Target, a bacterial alpha/beta hydrolase: MTKNTLFIQAGGDGGYEADEKLVASLQKELGTDYKVHYPRLASDEDLPDFGWPQQIGKEIHSITGELTLVAHSLGASMLLKCLSENRFEKDIKGIFLMAAPFWSGDENWKQGLKLNQGFENKLPENVPLFLYHCRDDEEVPFSHLSIYRQKLPKATVRETESGGHQFNNDLSEVAEDIRSQ

Starting design, a 93-residue minibinder: MRKKYQKRMDELLKELHEAQVRNKKGLLSDEDREILFFIKIGKRMSPKILIKYEKEIEKFFERAIKEAHPESAKVLKEIYSLFLKFIEEEKKQ

In silico complex, binder last:
């Protein structure tokens, strides 16, 4: 019986291509018992959230059966936005977020990307949540992990000394955590 | 044009990070790094948002270049030049 994993890309077409290596690593480490779904997300330049929360919701609905959710970078914050603003009749086995940006402050350019106040109370109940971040991340400051840790005290946090924003294209630790759920 | 711009931007952001790691003074704040990340994803996803906030982004570059370590400032100047070219081209569309 094949287990389904949905991988949500980093921002834009460049993020899709860059994350192909992450998906390949994840699929390899998970083995043939898992199918990693890697849809390309289209971006609507006129929407402040690029239309991503709605598209992520559609992808979740399109996969039948048990589902694990994996997301990288912008995709991780947009998955949280999607899950906190919608309810799903899915058996979500776990949520695995890599290098998630936390958008805070009053700057106008951030407003469409922000999670609503209280989002932590609107996530799927009793679903394991994992946060991964490399200390040497050159794109999303490592300090964002501390913000998520404070807001999500039940989350499992995995800090890595090095690996950059792309985790050196090695998702063996993520795969091990997925298998343990 | 967007692909060539994106590739060069990725190279420069990596160079900037390496310069930050090598130096103890003139480091970019976490807030500065958030703006640079926004510029990166905006070029890929929403050029119109970058145009809308052009003046705020220009203020960031002017301050960051002045305050950064010389190695970082050199890379920031290249990033700023690339941003200005990108914005000019997008305004013609």
């Amino acid at each position: 019986m094949t287990k389904n994993t949905l991988f949500i890309q980093a921002g834009g077409d460049g993020g899709y291509e860059a994350d192909e290596k992450l998906v390949a690593s994840l699929q390899k480490e998970l083995g043939t018992d898992y199918k990693v779904h890697y849809p390309r997300l289209a971006s609507d330049e006129d929407l402040p959230d690029f239309g991503w929360p709605q598209q992520i919701g559609k992808e979740i609905h399109s996969i039948t059966g048990e589902l694990t959710l994996v997301a990288h970078s912008l995709g991780a914050s947009m998955l949280l936005k999607c899950l906190s603003e919608n309810r799903f009749e899915k058996d979500i086995k776990g949520i695995f977020l890599m290098a998630a940006p936390f958008w805070s402050g009053d700057e106008n350019w951030k407003q469409g990307l922000k999670l609503n106040q209280g989002f932590e109370n609107k996530l799927p109940e009793n679903v394991p949540l994992f946060l991964y971040h490399c200390r040497d991340d050159e794109e999303v400051p490592f300090s964002h992990l501390s913000i998520y840790r404070q807001k999500l005290p039940k989350a499992t946090v995995r800090e890595t000394e090095s690996g950059g924003h792309q985790f050196n294209n090695d998702l063996s630790e993520v795969a091990e955590d997925i298998r343990s759920q | 044009m967007r692909k060539k711009y994106q590739k060069r931007m990725d190279e420069l952001l990596k160079e900037l990070h390496e310069a930050q790691v090598r130096n103890k003074k003139g480091l970019l704040s976490d807030e500065d790094r958030e703006i640079l990340f926004f510029i990166k994803i905006g070029k890929r996803m929403s050029p119109k948002i970058l145009i809308k906030y052009e003046k705020e982004i220009e203020k960031f570059f002017e301050r960051a270049i002045k305050e950064a370590h010389p190695e970082s400032a050199k890379v920031l100047k290249e990033i700023y030049s690339l941003f200005l070219k990108f914005i000019e081209e997008e305004k013609k569309q």

The site on the target includes a pocket lined by G11, G12, S43, F50, W52 and L74, a nonpolar patch around P101, W103 and W109, and acidic loops at E45–D46 and D137–E139. The binder lays helix 2 across it, with helices 1 and 3 touching the edges. All structures and outcomes here reflect how a computational model sees the interface, and none is a laboratory measurement.

## Variant 1: M45->N

Predicted affinity following M45->N turns out much higher. At the end of binder helix 2, methionine fills the pocket, reaching target W52 and L74. Asparagine gives up that reach but stays against target S43 and F50, and hydrogen bonds to S43 and the G12 backbone. Its short amide probably satisfies polar groups that methionine merely covers. This variant becomes the current lead.

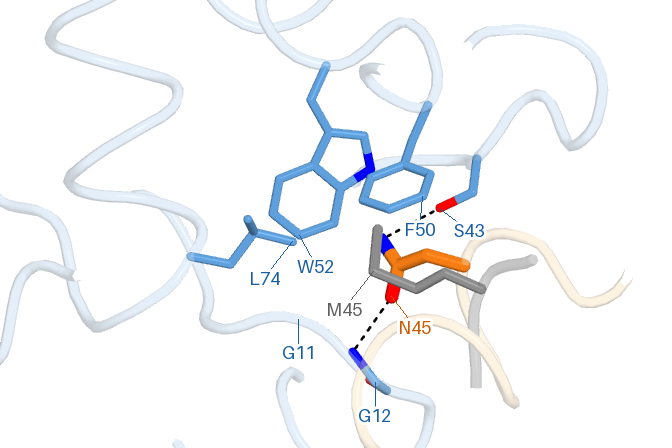
M45->N among target G11, G12, S43 and F50, with the old side chain gray, the new one orange and target residues blue. Each close-up shows one of several predicted models, with close polar atoms joined by dashes; the discussion ignores those that don't recur across predictions.

## Variant 2: Q6->I + H17->A

In this binder, Q6->I + H17->A boosts predicted binding. Both lie in helix 1. Position 6 has no lasting target contact either way, and alanine touches target E138 as histidine does. Binder R44 gains a hydrogen bond to the target G12 backbone, while binder N45 switches to that of target G11. The binder may settle more comfortably, though neither replacement can be credited alone. Both are carried forward.

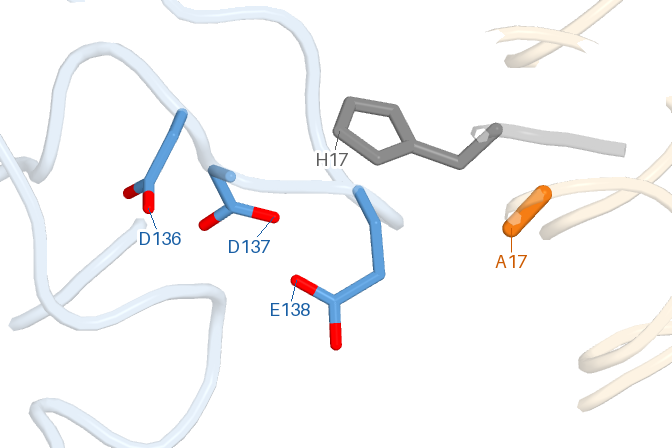
H17->A beside target D136, D137 and E138.

## Variant 3: D10->L

With D10->L, the binder may well bind just as before, according to the prediction. Leucine in helix 1 still rests against target D13 and removes a pairing of negative charges. Any benefit may be offset elsewhere, since binder R2 loses its salt bridge to target E45. The current lead stays.

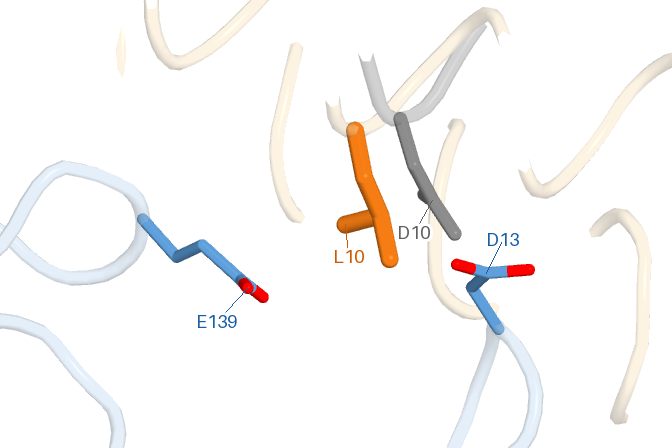
D10->L near target D13 and E139, with the old binder laid onto the new pose.

## Variant 4: I49->L

The I49->L variant is much like the current lead in modelled binding. In helix 3, leucine keeps isoleucine's contact with target P48 and also reaches F50. This exchange of similar nonpolar side chains apparently adds little, and it is not kept.

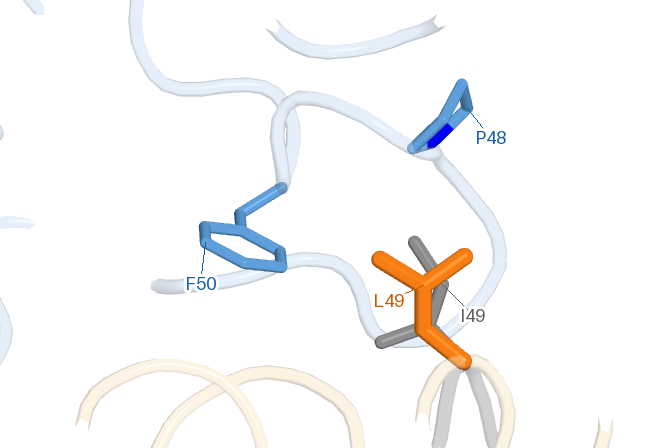
I49->L beside target P48 and F50.

## Variant 5: I35->T

By prediction, I35->T makes the binder hold the target about as well as before. Both side chains lean from helix 2 onto target W109, suggesting that a smaller, more polar branched residue suffices there. The current lead retains I35.

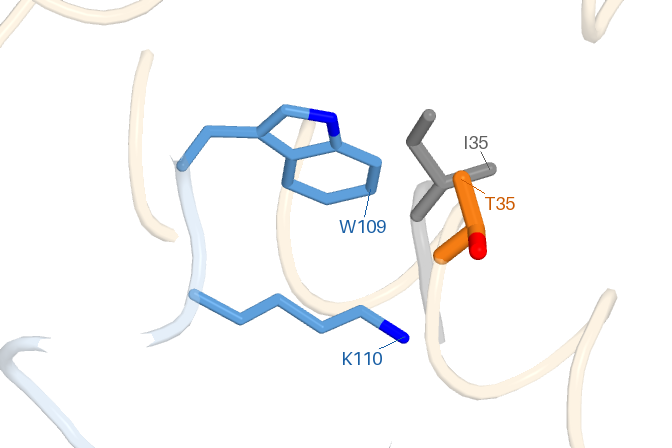
I35->T beside target W109 and K110.

## Variant 6: K40->F + K48->E

K40->F + K48->E is expected to weaken binding greatly. Binder K40 in helix 2 forms a salt bridge with target E139, and binder K48 in helix 3 with target D46. Phenylalanine finds no stable partner, while glutamate puts negative charge near target E45. Losing charge complementarity with the acidic loops is the likely cause, though each replacement's share is unknown. The pair is dropped.

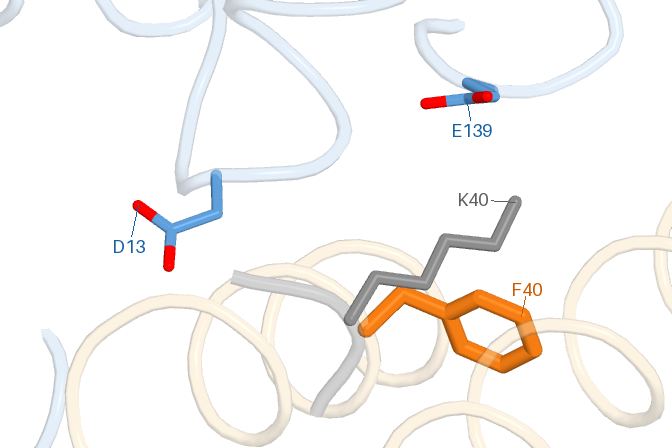
K40->F near target D13 and E139.

## Variant 7: A17->P + F37->I + F38->E + K40->G

Computed affinity following A17->P + F37->I + F38->E + K40->G turns out far lower. The binder cannot be placed reliably, so only the old contacts offer clues. Binder F37 covers target P101, W103, E139 and V140, and binder F38 meets target W109 and L113. The variant removes both rings and the lysine that pairs with target E139, while proline and glycine may destabilize helices 1 and 2. Nothing is kept.

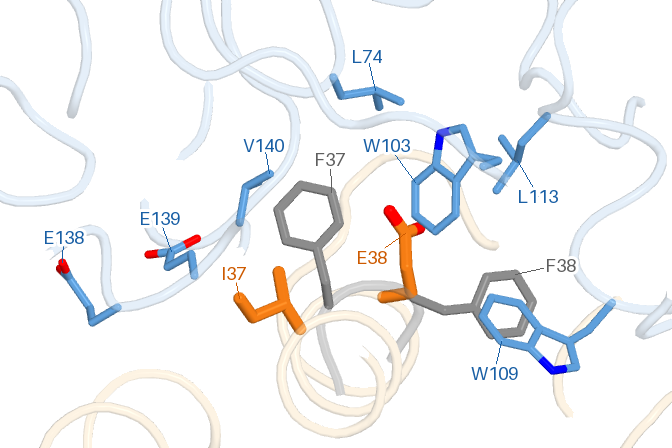
F37->I + F38->E near target W103, W109, L113 and V140, with the variant laid onto the earlier design's pose.

## Variant 8: D10->A + E34->H + F38->W + S46->A

In this binder, D10->A + E34->H + F38->W + S46->A reduces predicted binding. In helix 2, histidine and tryptophan both reach target W103, but binder E34's salt bridge to target K110 and hydrogen bond to target H144 disappear. Alanine at loop position 46 loses serine's hydrogen bond to the target E45 backbone, and position 10 leaves target D13. Added ring packing seems not to repay the lost polar contacts. The current lead stands.

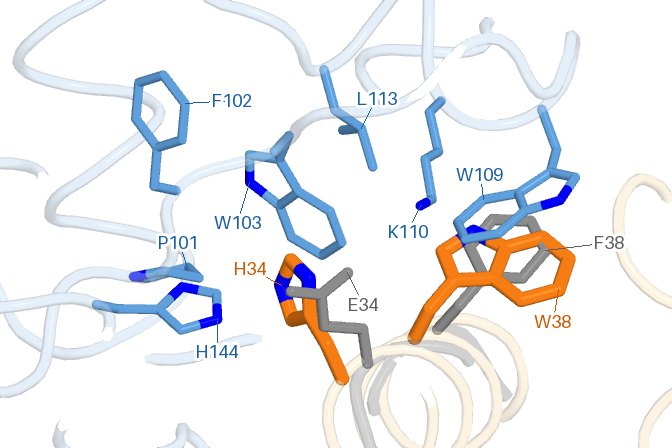
E34->H + F38->W among target W103, W109, K110 and H144.

## Variant 9: R33->Q

With R33->Q, the modelled binder may well hold the target much as before. Glutamine in helix 2 stays against target P141 but lacks arginine's hydrogen bond to the target D137 backbone, so that bond looks dispensable. The replacement is not adopted.

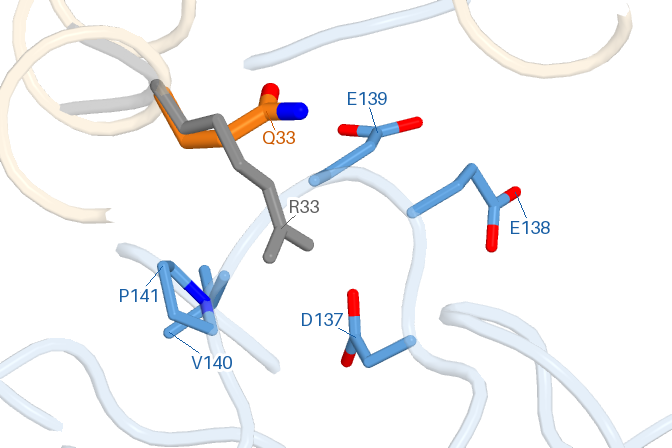
R33->Q along target D137 to P141.

## Variant 10: A17->V + I35->L + F38->I + N45->H

The A17->V + I35->L + F38->I + N45->H variant is predicted to be a weaker binder than the current lead. Valine still touches target E138, and leucine target W109. Isoleucine at position 38 also meets W109 but trades target L113 for W103. Histidine, like asparagine, hydrogen bonds to target S43 and the glycine backbone nearby. These similar contacts explain little, although binder F37 and I41 slipping off target P101 and W103, respectively, may matter. The set is discarded.

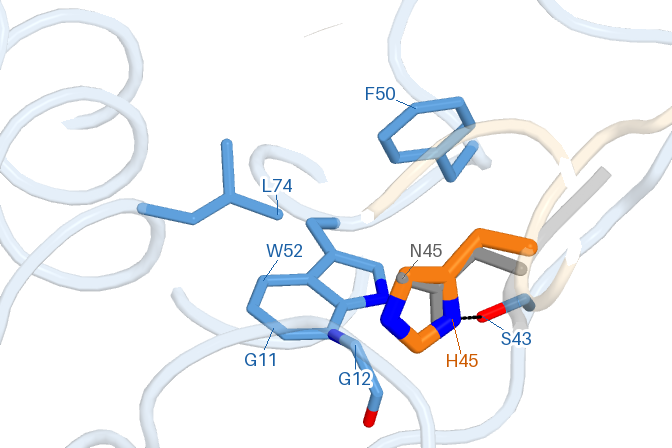
N45->H among target G11, G12, S43 and F50.

## Variant 11: I35->V

In the model, I35->V makes no real difference to binding. Valine is shorter than isoleucine yet still touches target W109, as threonine does, which again suggests a tolerant position. The current lead is unchanged.

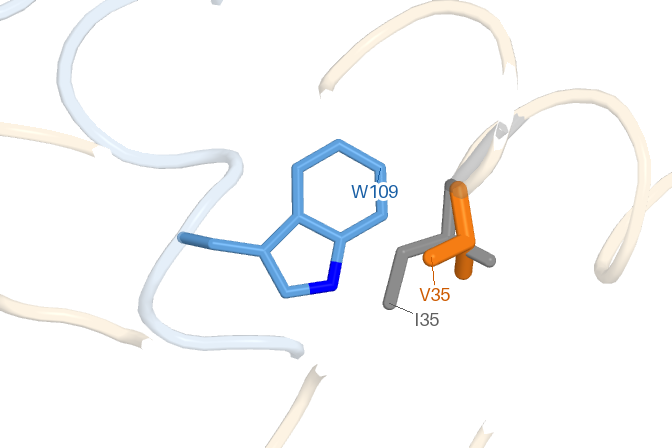
I35->V beside target W109.

## Variant 12: R33->E + F38->Y

R33->E + F38->Y is expected to weaken binding sharply. Tyrosine keeps phenylalanine's contacts with target W109 and L113 and adds a hydrogen bond to the W109 backbone. Glutamate loses the bond to the target D137 backbone, but R33->Q does so without penalty. A new negative charge beside the acidic loop is therefore a more plausible cause, though a cost from tyrosine's hydroxyl cannot be excluded. Neither is retained.

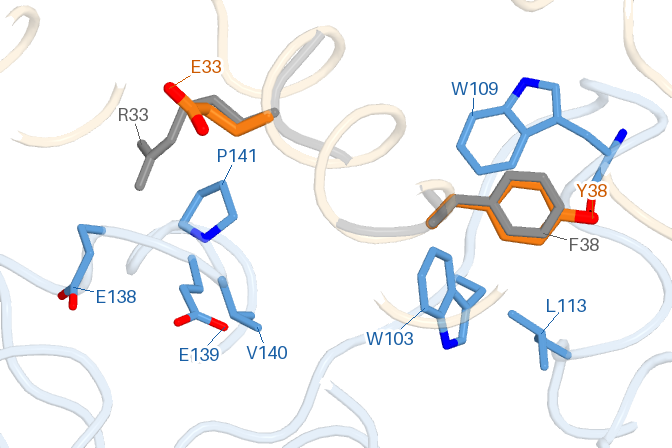
R33->E + F38->Y near target W109, L113, E138, E139 and P141.

## Variant 13: D30->H + E34->H + I41->F + N45->L

Predicted affinity following D30->H + E34->H + I41->F + N45->L turns out much lower, and the arrangement of the complex is too uncertain to read. In the current lead, binder D30, E34 and N45 hydrogen bond to target S143, H144 and S43, respectively, while binder I41 nestles among target G11, F50, L74 and W103. Disrupted polar contacts along helix 2, crowding by phenylalanine, or both could be responsible. The variant is set aside.

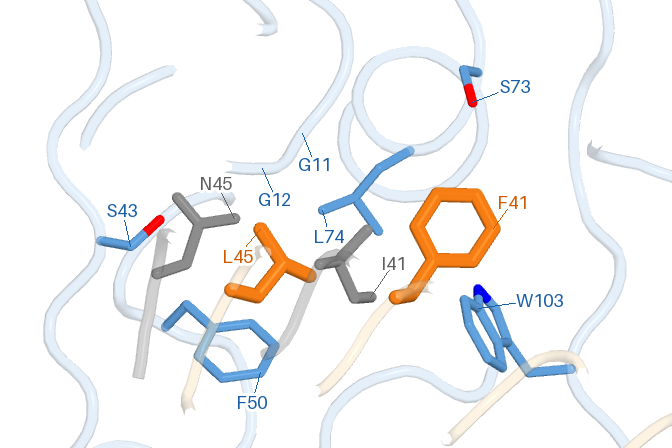
I41->F + N45->L near target S43, F50, L74 and W103.

## Variant 14: D10->H + K40->Y + N45->K + P47->R

In this binder, D10->H + K40->Y + N45->K + P47->R greatly reduces computed binding. Histidine gains hydrogen bonds to target E138 and E139, but tyrosine cannot keep the salt bridge to E139. Lysine at position 45 touches target S43 without asparagine's hydrogen bonds, and arginine in helix 3 only grazes target E45, where proline rests. The losses probably outweigh the gain, and none of the replacements is kept.

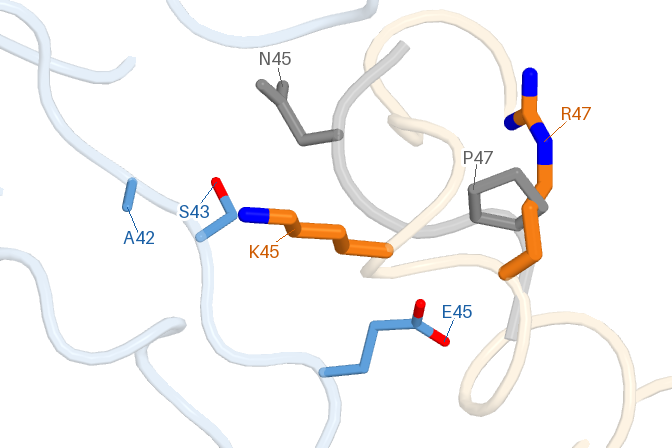
N45->K + P47->R near target A42, S43 and E45, with the old binder laid onto the new pose.

## Variant 15: D10->K + R44->Q + H69->N + K74->E

With D10->K + R44->Q + H69->N + K74->E, the binder is predicted to bind more avidly. Lysine removes the negative charge beside target D13, though it only brushes target A18 and E139. In helix 2, glutamine touches target G11 and hydrogen bonds to its backbone, replacing arginine's contacts with target G12 and G14. Binder positions 69, in a loop, and 74, in helix 4, make no persistent contact. Elsewhere, binder K3 gains a salt bridge to target E17. Better charge matching and a closer backbone fit may both help, but their effects cannot be separated. This variant becomes the current lead.

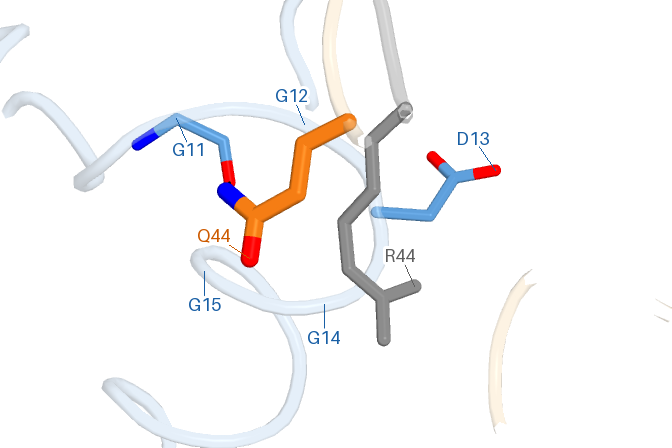
R44->Q along target G11 to G15.

## Variant 16: S46->N + Y53->L

The S46->N + Y53->L variant is modelled as a weaker binder than the current lead. Asparagine stays on target F50 but loses serine's packing and backbone hydrogen bond with target E45. In helix 3, leucine touches target W109 without tyrosine's reach to target N108. Either loss could matter, and the same hydrogen bond is missing in variant 8. The pair is not carried forward.

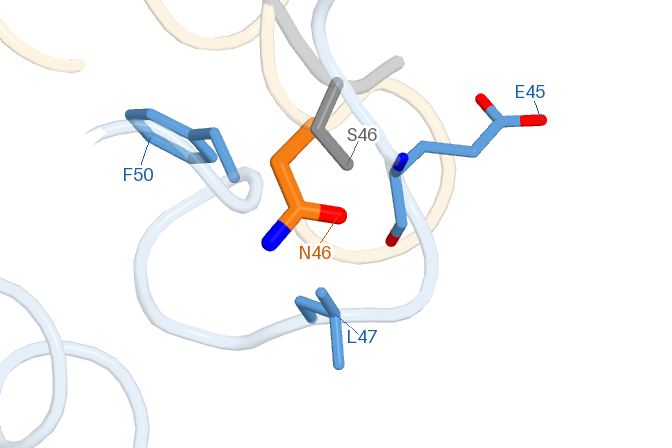
S46->N near target E45, L47 and F50.

## Final design

The best design overall is variant 15, predicted to bind far better than the start. It carries Q6->I + D10->K + H17->A + R44->Q + M45->N + H69->N + K74->E.

Final sequence: MRKKYIKRMKELLKELAEAQVRNKKGLLSDEDREILFFIKIGKQNSPKILIKYEKEIEKFFERAIKEANPESAEVLKEIYSLFLKFIEEEKKQ

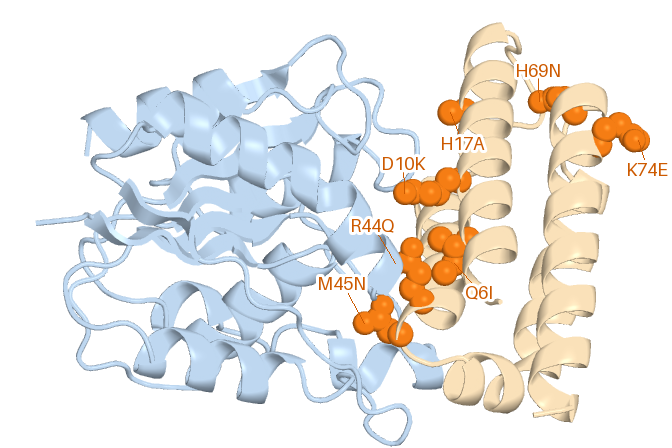
The final complex, with the target pale blue, the binder pale orange and side chains that differ from the start as orange spheres.

## What this target wants

The predictions most clearly favor a short amide at binder position 45, hydrogen bonding to target S43 and the G11–G12 backbone. The remaining preferences rest on combined replacements and are less certain. They point to binder K40 and K48 opposite target E139 and D46, binder E34 opposite target K110, and binder S46 against the target E45 backbone, with phenylalanines at binder positions 37 and 38 covering the nonpolar patch. Binder A17, K10 and Q44 each belong to a favorable combination.

Binder position 35 tolerates valine or threonine, position 49 leucine, and position 33 glutamine. The predictions disfavor combinations that put negative charge beside the target's acidic loops, trade salt bridges and hydrogen bonds for bulk, or remove the central aromatic rings while adding helix-breaking residues.